The target was an F-box domain-containing protein from Mortierellaceae: MDYFTNFPGFSLRKGEHMRNAFKRLAKSKGWSEKKRATEREIFHRSVVQDLNTRFIKLEHYQNLCKELFDDVPSTITQCKKLLTSKYVNIWDIVEGRYRYFEEYKEFRSYTHHDPVHKRIPVEVWVQILSYPYPSQLSRVQMVNKNFSSIVSLMEV

The starting design was a 90-residue minibinder: MSPLQRELAAKIALLERMIDQYFAAYDIIEAFVKKMMGKTPASLTDDDKEEIRDMKVFYKDTQKLHKRIRRLNNQIADLEDDVEDEEAAQ

Predicted structure:
């Protein structure tokens, strides 16, 4: 986990959840609410980067599909389609737990039963997992660019 | 369920509704973008210009909603820490 390597003298404890490590780091640094919020967003982006680097090759996608669904599609595109057709808590995947839900209601109930450890932050987006926001963020960026172009037509 | 846990659940529900509102706003902005695609300064009508002005206001309000979502998300994260501390003290 590259985020914590930016802090000399800080180390993860054996088996420590990454969110608990962040809480412990923030307390040891005495960060203000504003600094803590800024660093939390950087930390969450680093979690997304770690997940993305785990799932680059076809073999990695196939292993994830096998562990979750006992199904091994032959291409990365097919694996991604299967993964996005289900609901998966990314903290479970990060911690090596392979659990999925067919319906959003079940996924939400599971996630909210332990919101301290299972809530998926807004800043954490992974295209390979069936969470309702990842594709929307890519769309938002595209729409922002095109909107800016249209507004610029008003400038003469 | 403790008062902190109840507050946490309420804030998470609010966050989810605000996120839905944010993406619904982008459905509207996206439809507008598609409608205006391919226009040039010369092809803009007065109605087009007025619609662009209205959409700039809507877009600005959508960005304010995004900021409120980020703030609420960080408040929830701190509240999650408080709930965890409460549970550890029991």

The binder laid two helices across a mostly helical site. At one end, the target offered a hydrophobic patch around V143, F147, I150 and M154, with R139 nearby. At the other, past V122 and E123, its R19, K23, R36, R40 and R119 faced the acidic end of binder helix 2.

Every structure and outcome here was computed, and none was checked by experiment. Each trial made swaps in the best binder so far, which we'll call the parent sequence.

## Trial 1: D78W

The D78W variant, set against the parent sequence, was predicted to be a weaker binder. On helix 2, D78 had formed salt bridges with the target's R36 and R40, while sitting near the like charge of E33. Tryptophan gave up both bridges and packed only against E33, apparently a poor trade in this setting.

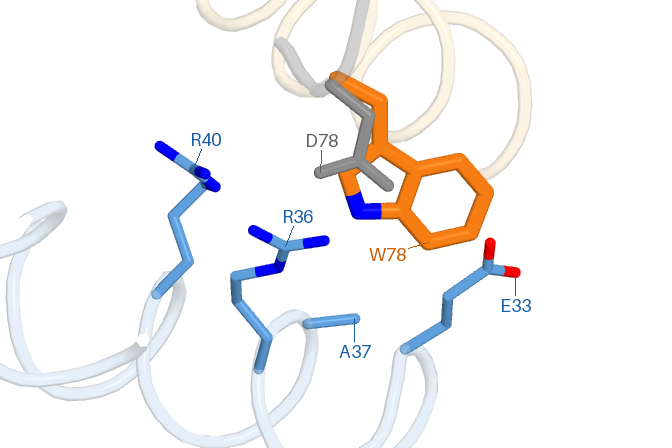
D78W beside target E33, R36, A37 and R40, with the old side chain gray, the new one orange and the target's residues blue. Only one of the repeated predictions is pictured each time, with dashes for its possible hydrogen bonds; the discussion ignores those that don't recur across predictions.

## Trial 2: D27L/D81R

Predicted binding after D27L/D81R was far worse than the parent's. On helix 1, D27 had paired with the target's R139, and on helix 2, D81 had paired with target R19 and R40. The variant could not be placed reliably. An arginine among those positive charges may have been repelled, though the two swaps weren't separated.

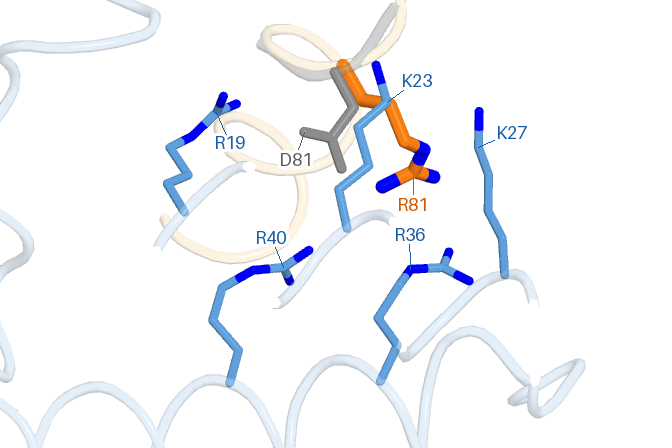
D81R, laid onto the parent's pose, with target R19, K23, K27, R36 and R40.

## Trial 3: D20S/N74H

Bearing D20S/N74H, the binder was predicted to hold the target more strongly. On helix 1, D20 had only grazed the target's Y133, and serine made no lasting contact. On helix 2, N74 had rested on target A37 and hydrogen-bonded to R40. Histidine kept A37 and turned to E41, packing against it and forming a hydrogen bond. That new partner may have helped, but neither swap was tested alone. Both were carried into the new parent sequence.

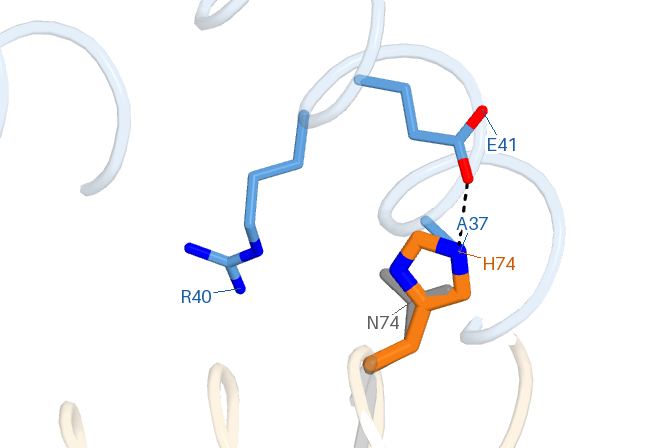
N74H with target A37, R40 and E41.

## Trial 4: E80F

The E80F variant came out as a far weaker binder than its parent in the prediction. Near the end of helix 2, E80 had lain against the target's V116 and R119 and formed a salt bridge with the latter. Phenylalanine kept only the packing on R119, and binder helix 1 lost contacts with target P115 and Y133. The charge pair may have helped seat the whole binder.

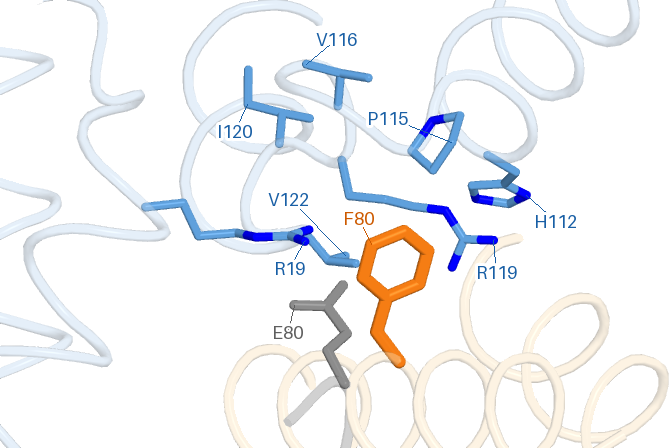
E80F with target residues including R19, V116 and R119.

## Trial 5: D78W

Modelled binding after D78W, now on top of D20S/N74H, was better than the parent's. The salt bridges to the target's R36 and R40 went again, but this time the ring packed against R36 as well as E33. The binder's E80 also picked up target R19, and its D81 picked up R36, although H74 lost its bond to E41.

So why the reversal? Plausibly, in this background, the neighboring acids covered for the missing charge while the ring found more surface to lie on. The parent sequence became D20S/N74H/D78W.

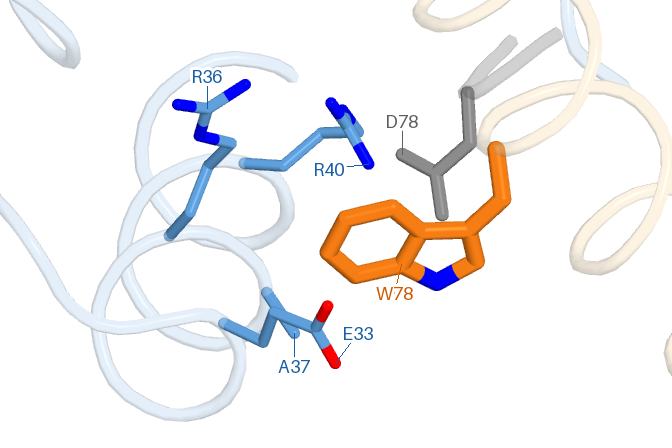
D78W with target E33, R36, A37 and R40.

## Trial 6: I52L/N73S

With I52L/N73S, both on helix 2, the binder was expected to bind far less strongly. I52 had nestled against the target's I150, V151 and M154. N73 had hydrogen-bonded to target R119, E123 and the backbone of V122. No dependable model of the complex emerged, so either the reshaped hydrophobic side chain or the shortened polar one could have been responsible.

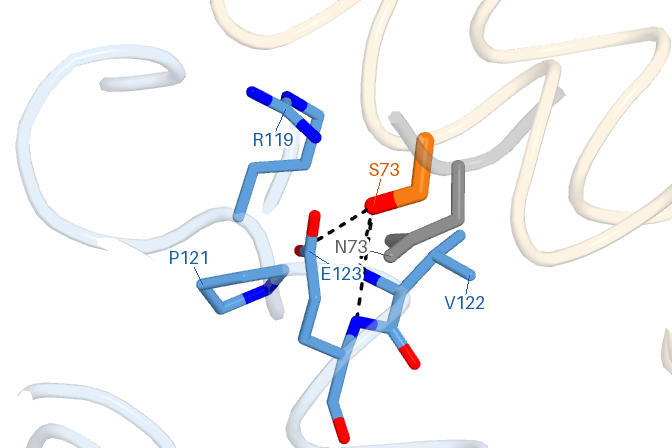
N73S with target R119, P121, V122 and E123.

## Trial 7: Y22D/A77P

Against the parent sequence, Y22D/A77P was a far weaker predicted binder. On helix 1, Y22 had just brushed the target's V140, while A77 on helix 2 had sat against target R40. The variant's position on the target was uncertain. Proline lacks the backbone hydrogen that a helix needs, making it a natural suspect, but Y22D may have contributed too.

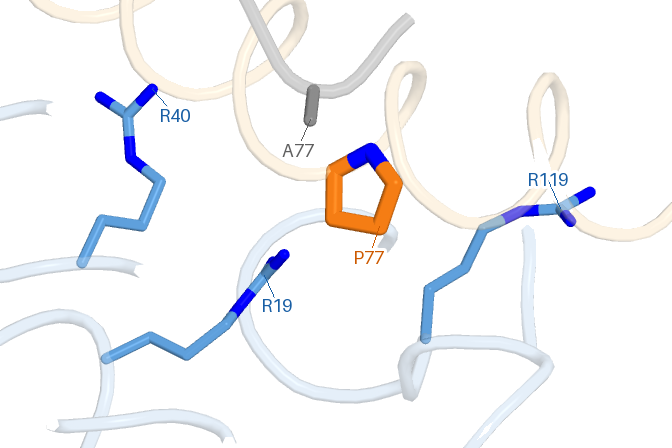
A77P with target R19, R40 and R119.

## Trial 8: I19E/N73S

Computed binding after I19E/N73S fell far below the parent's. On helix 1, I19 had packed against the target's W125 and Y133, and glutamate left those rings for a salt bridge with R108. Serine at 73 lost the asparagine's hydrogen bonds and merely skimmed target P121. The new charge pair apparently could not make up for the combined losses.

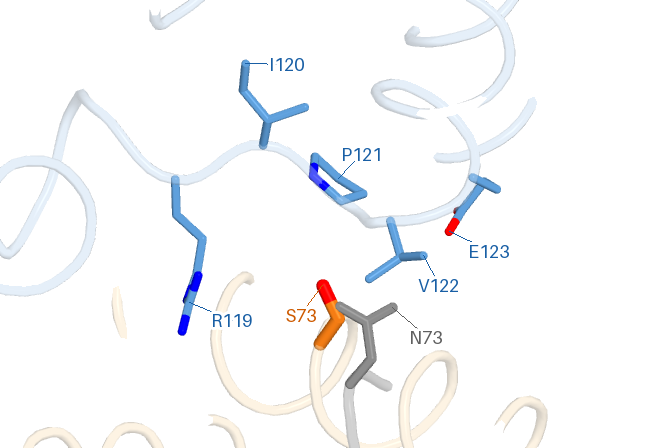
N73S with target R119, I120, P121, V122 and E123.

## Trial 9: N73S/H74N

Carrying N73S/H74N, the binder was predicted to bind much more weakly. Serine kept a hydrogen bond to the target's R119 but lost E123 and V122. H74 had no consistent partner in this parent, and asparagine scarcely reached target E123. The contacts pointed toward position 73, although undoing part of an earlier gain could also have mattered.

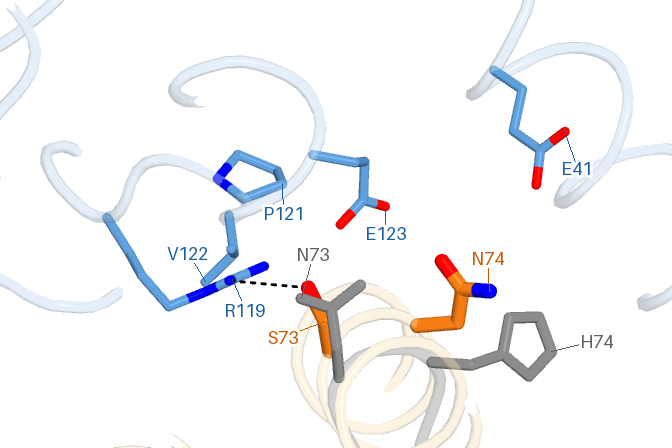
N73S/H74N with target E41, R119, P121, V122 and E123.

## Trial 10: I12R/W78D

The I12R/W78D variant was modelled as a far weaker binder than the parent sequence. On helix 1, I12 had leaned on the target's P115 and R119. Arginine touched H112 and P115 but left R119, perhaps because like charges repel. Aspartate at 78 regained its bridges to target R36 and R40, but gave up the ring's packing and again sat near E33. The cost may have been shared.

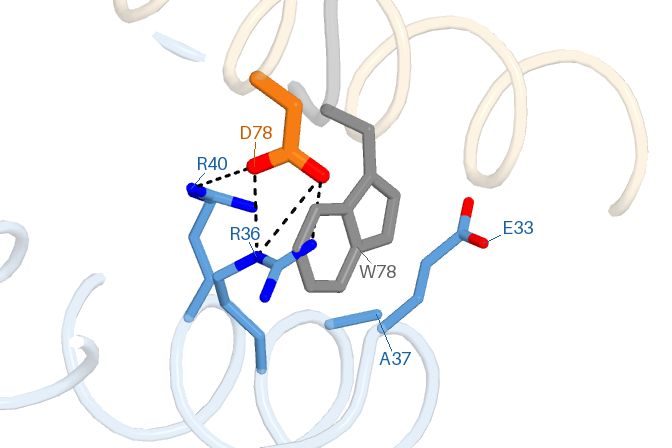
W78D with target E33, R36, A37 and R40.

## Trial 11: E30Q/F32H

Binding after E30Q/F32H, both on helix 1, was predicted to be far worse than the parent's. Glutamine kept the packing on the target's R139 and V143, but reduced the salt bridge with R139 to a hydrogen bond. Histidine, smaller and more polar than phenylalanine, held target F147 and lost I150. Either loss, or the two together, could explain the drop.

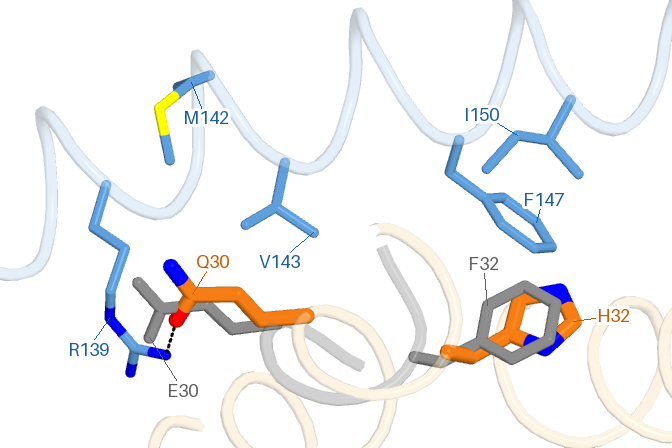
E30Q/F32H with target R139, M142, V143, F147 and I150.

## Trial 12: I29A/E80W

Bearing I29A/E80W, the binder had a far weaker expected hold on the target. On helix 1, I29 had covered the target's V143 and F147, while E80 had bridged target R19 and R119. The prediction gave no trustworthy placement. The result echoed E80F, another ring in place of that acid, though trimming I29 may have added to it.

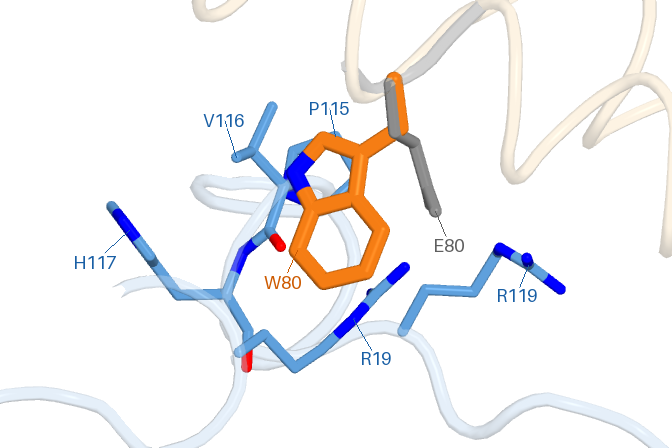
E80W, laid onto the parent's pose, with target R19, P115, V116, H117 and R119.

## Trial 13: V83Y

Compared with its parent, V83Y was a far weaker binder in the model. Valine, toward the tip of helix 2, had packed against the target's V116, and so did tyrosine. The binder's N73 lost its bond to the backbone of target V122, while other contacts appeared. The larger ring may have nudged the helix, but the contacts didn't explain so large a loss.

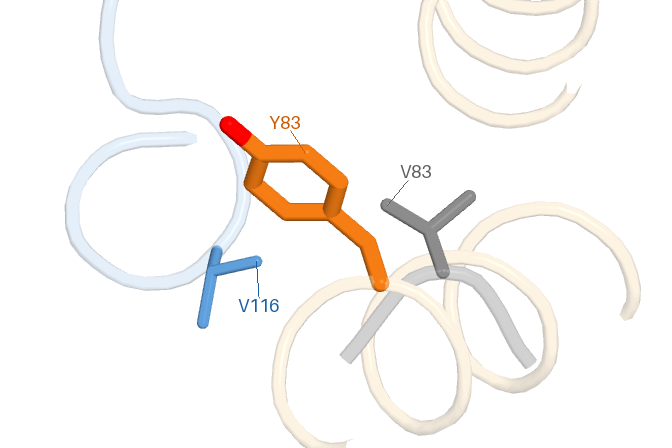
V83Y with target V116.

## Trial 14: D27Y

Predicted binding after D27Y was much worse than that of the parent sequence. Aspartate had formed a salt bridge with the target's R139, whereas tyrosine lay against that arginine and hydrogen-bonded to Q136. Either the missing charge or the added bulk might have hurt, and this swap couldn't tell them apart.

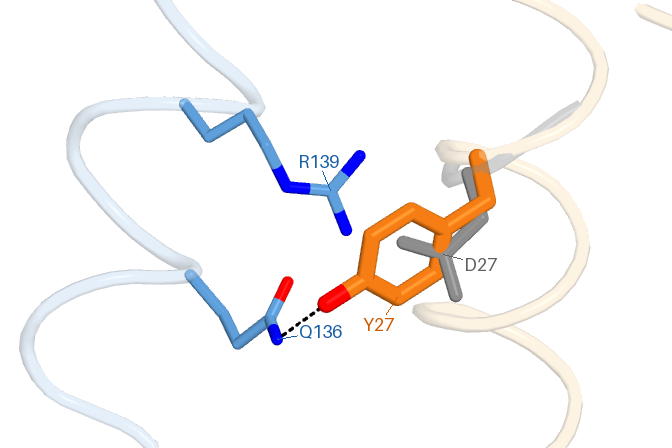
D27Y with target Q136 and R139.

## Trial 15: N73S/W78D

With N73S/W78D, the binder was computed to bind far less strongly. Serine still touched the target's V122 but made none of the asparagine's hydrogen bonds. Aspartate at 78 exchanged the ring's packing on target E33 and R36 for a bridge to R40. Every variant containing N73S had fared far worse, suggesting that serine was too short, though it always came with another swap.

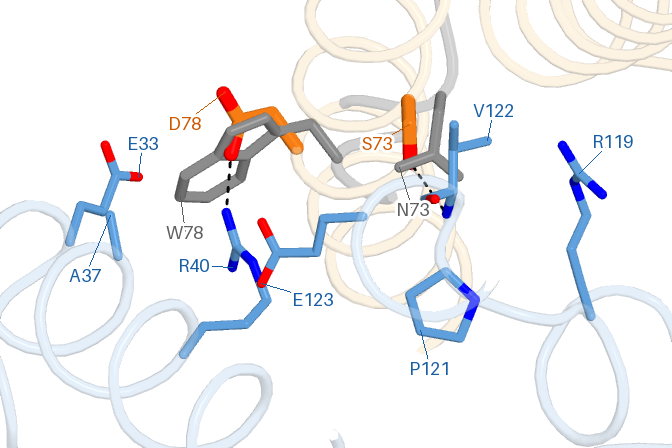
N73S/W78D with target residues including E33, R40, R119, V122 and E123.

## Trial 16: E80D

The E80D variant, set against the parent sequence, was a far weaker predicted binder. Notice that aspartate kept both salt bridges, to the target's R19 and R119. Elsewhere, though, the binder's I12 lost target P115, D81 lost a hydrogen bond to K23, and V83 lost V116. Perhaps the shorter side chain reached its partners only by shifting the binder, so length seemed to matter along with charge.

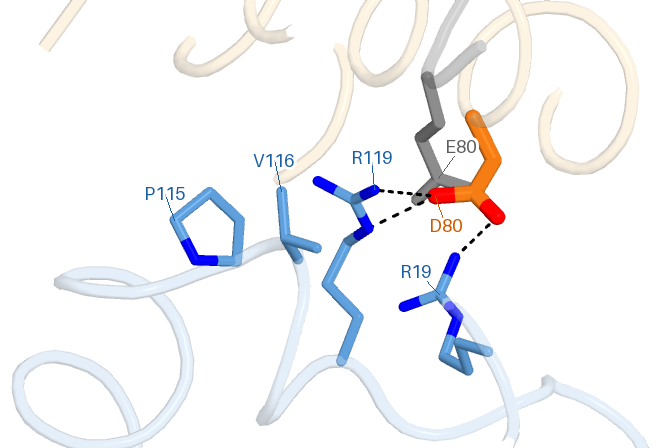
E80D with target R19, P115, V116 and R119.

## Trial 17: D27A/I29E

Modelled binding after D27A/I29E was about on par with the parent's, and the parent sequence stayed. Alanine touched the target's R139 without a salt bridge, and glutamate kept target V143 but lost F147. Nearby, the binder's F23, Y26 and E30 gained packing contacts while some others slipped away. The bridge from position 27 thus looked dispensable, at least in this pair, which made bulk the likelier problem with tyrosine.

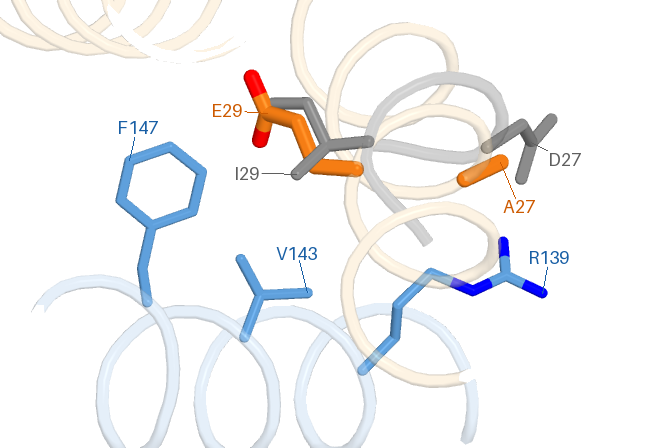
D27A/I29E with target R139, V143 and F147.

## The final design

The best design overall carried D20S/N74H/D78W. It had a confidently modelled interface and was predicted to bind far better than the start.

Its sequence was: MSPLQRELAAKIALLERMISQYFAAYDIIEAFVKKMMGKTPASLTDDDKEEIRDMKVFYKDTQKLHKRIRRLNHQIAWLEDDVEDEEAAQ

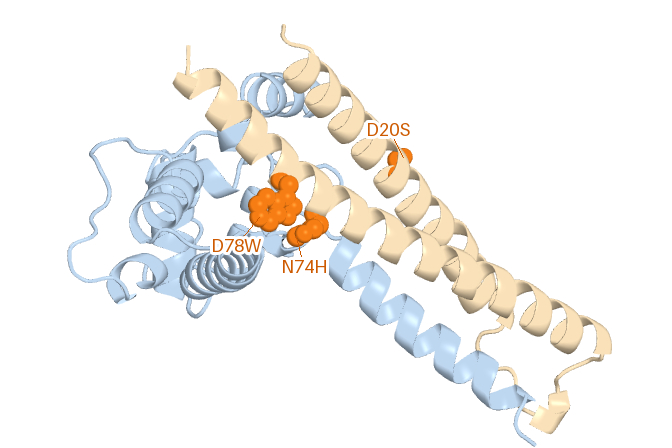
The whole final complex, with the target pale blue, the binder pale orange and the side chains that differ from the start as orange spheres.

So what did this target want? The predictions favored broad hydrophobic cover. The binder's F32, V33, M36, I52 and M55 lay over the patch around target F147 and I150, its I19 and F23 met W125 and Y133, and its I12 met P115. Binder Y26 and Y59 added hydrogen bonds to target N144. Many of these positions were never varied and none was varied alone, so their roles were inferred mainly from contacts.

Among the binder's polar positions, the clearest preference was for glutamate at 80, reaching target R19 and R119. With less direct evidence, the predictions favored asparagine at 73 for the target's R119, V122 and E123, glutamate at 30 for its R139, and an acid at 81 facing its basic cluster. Tryptophan at 78 helped only once S20 and H74 were present.

The predictions argued against a ring or a shorter acid at 80, and against tyrosine at 27 or 83, where compact side chains did better. From paired swaps only, they also cautioned against serine at 73, proline at 77, histidine at 32, glutamate at 19, and arginine at 12 or 81, where the target already carried positive charge.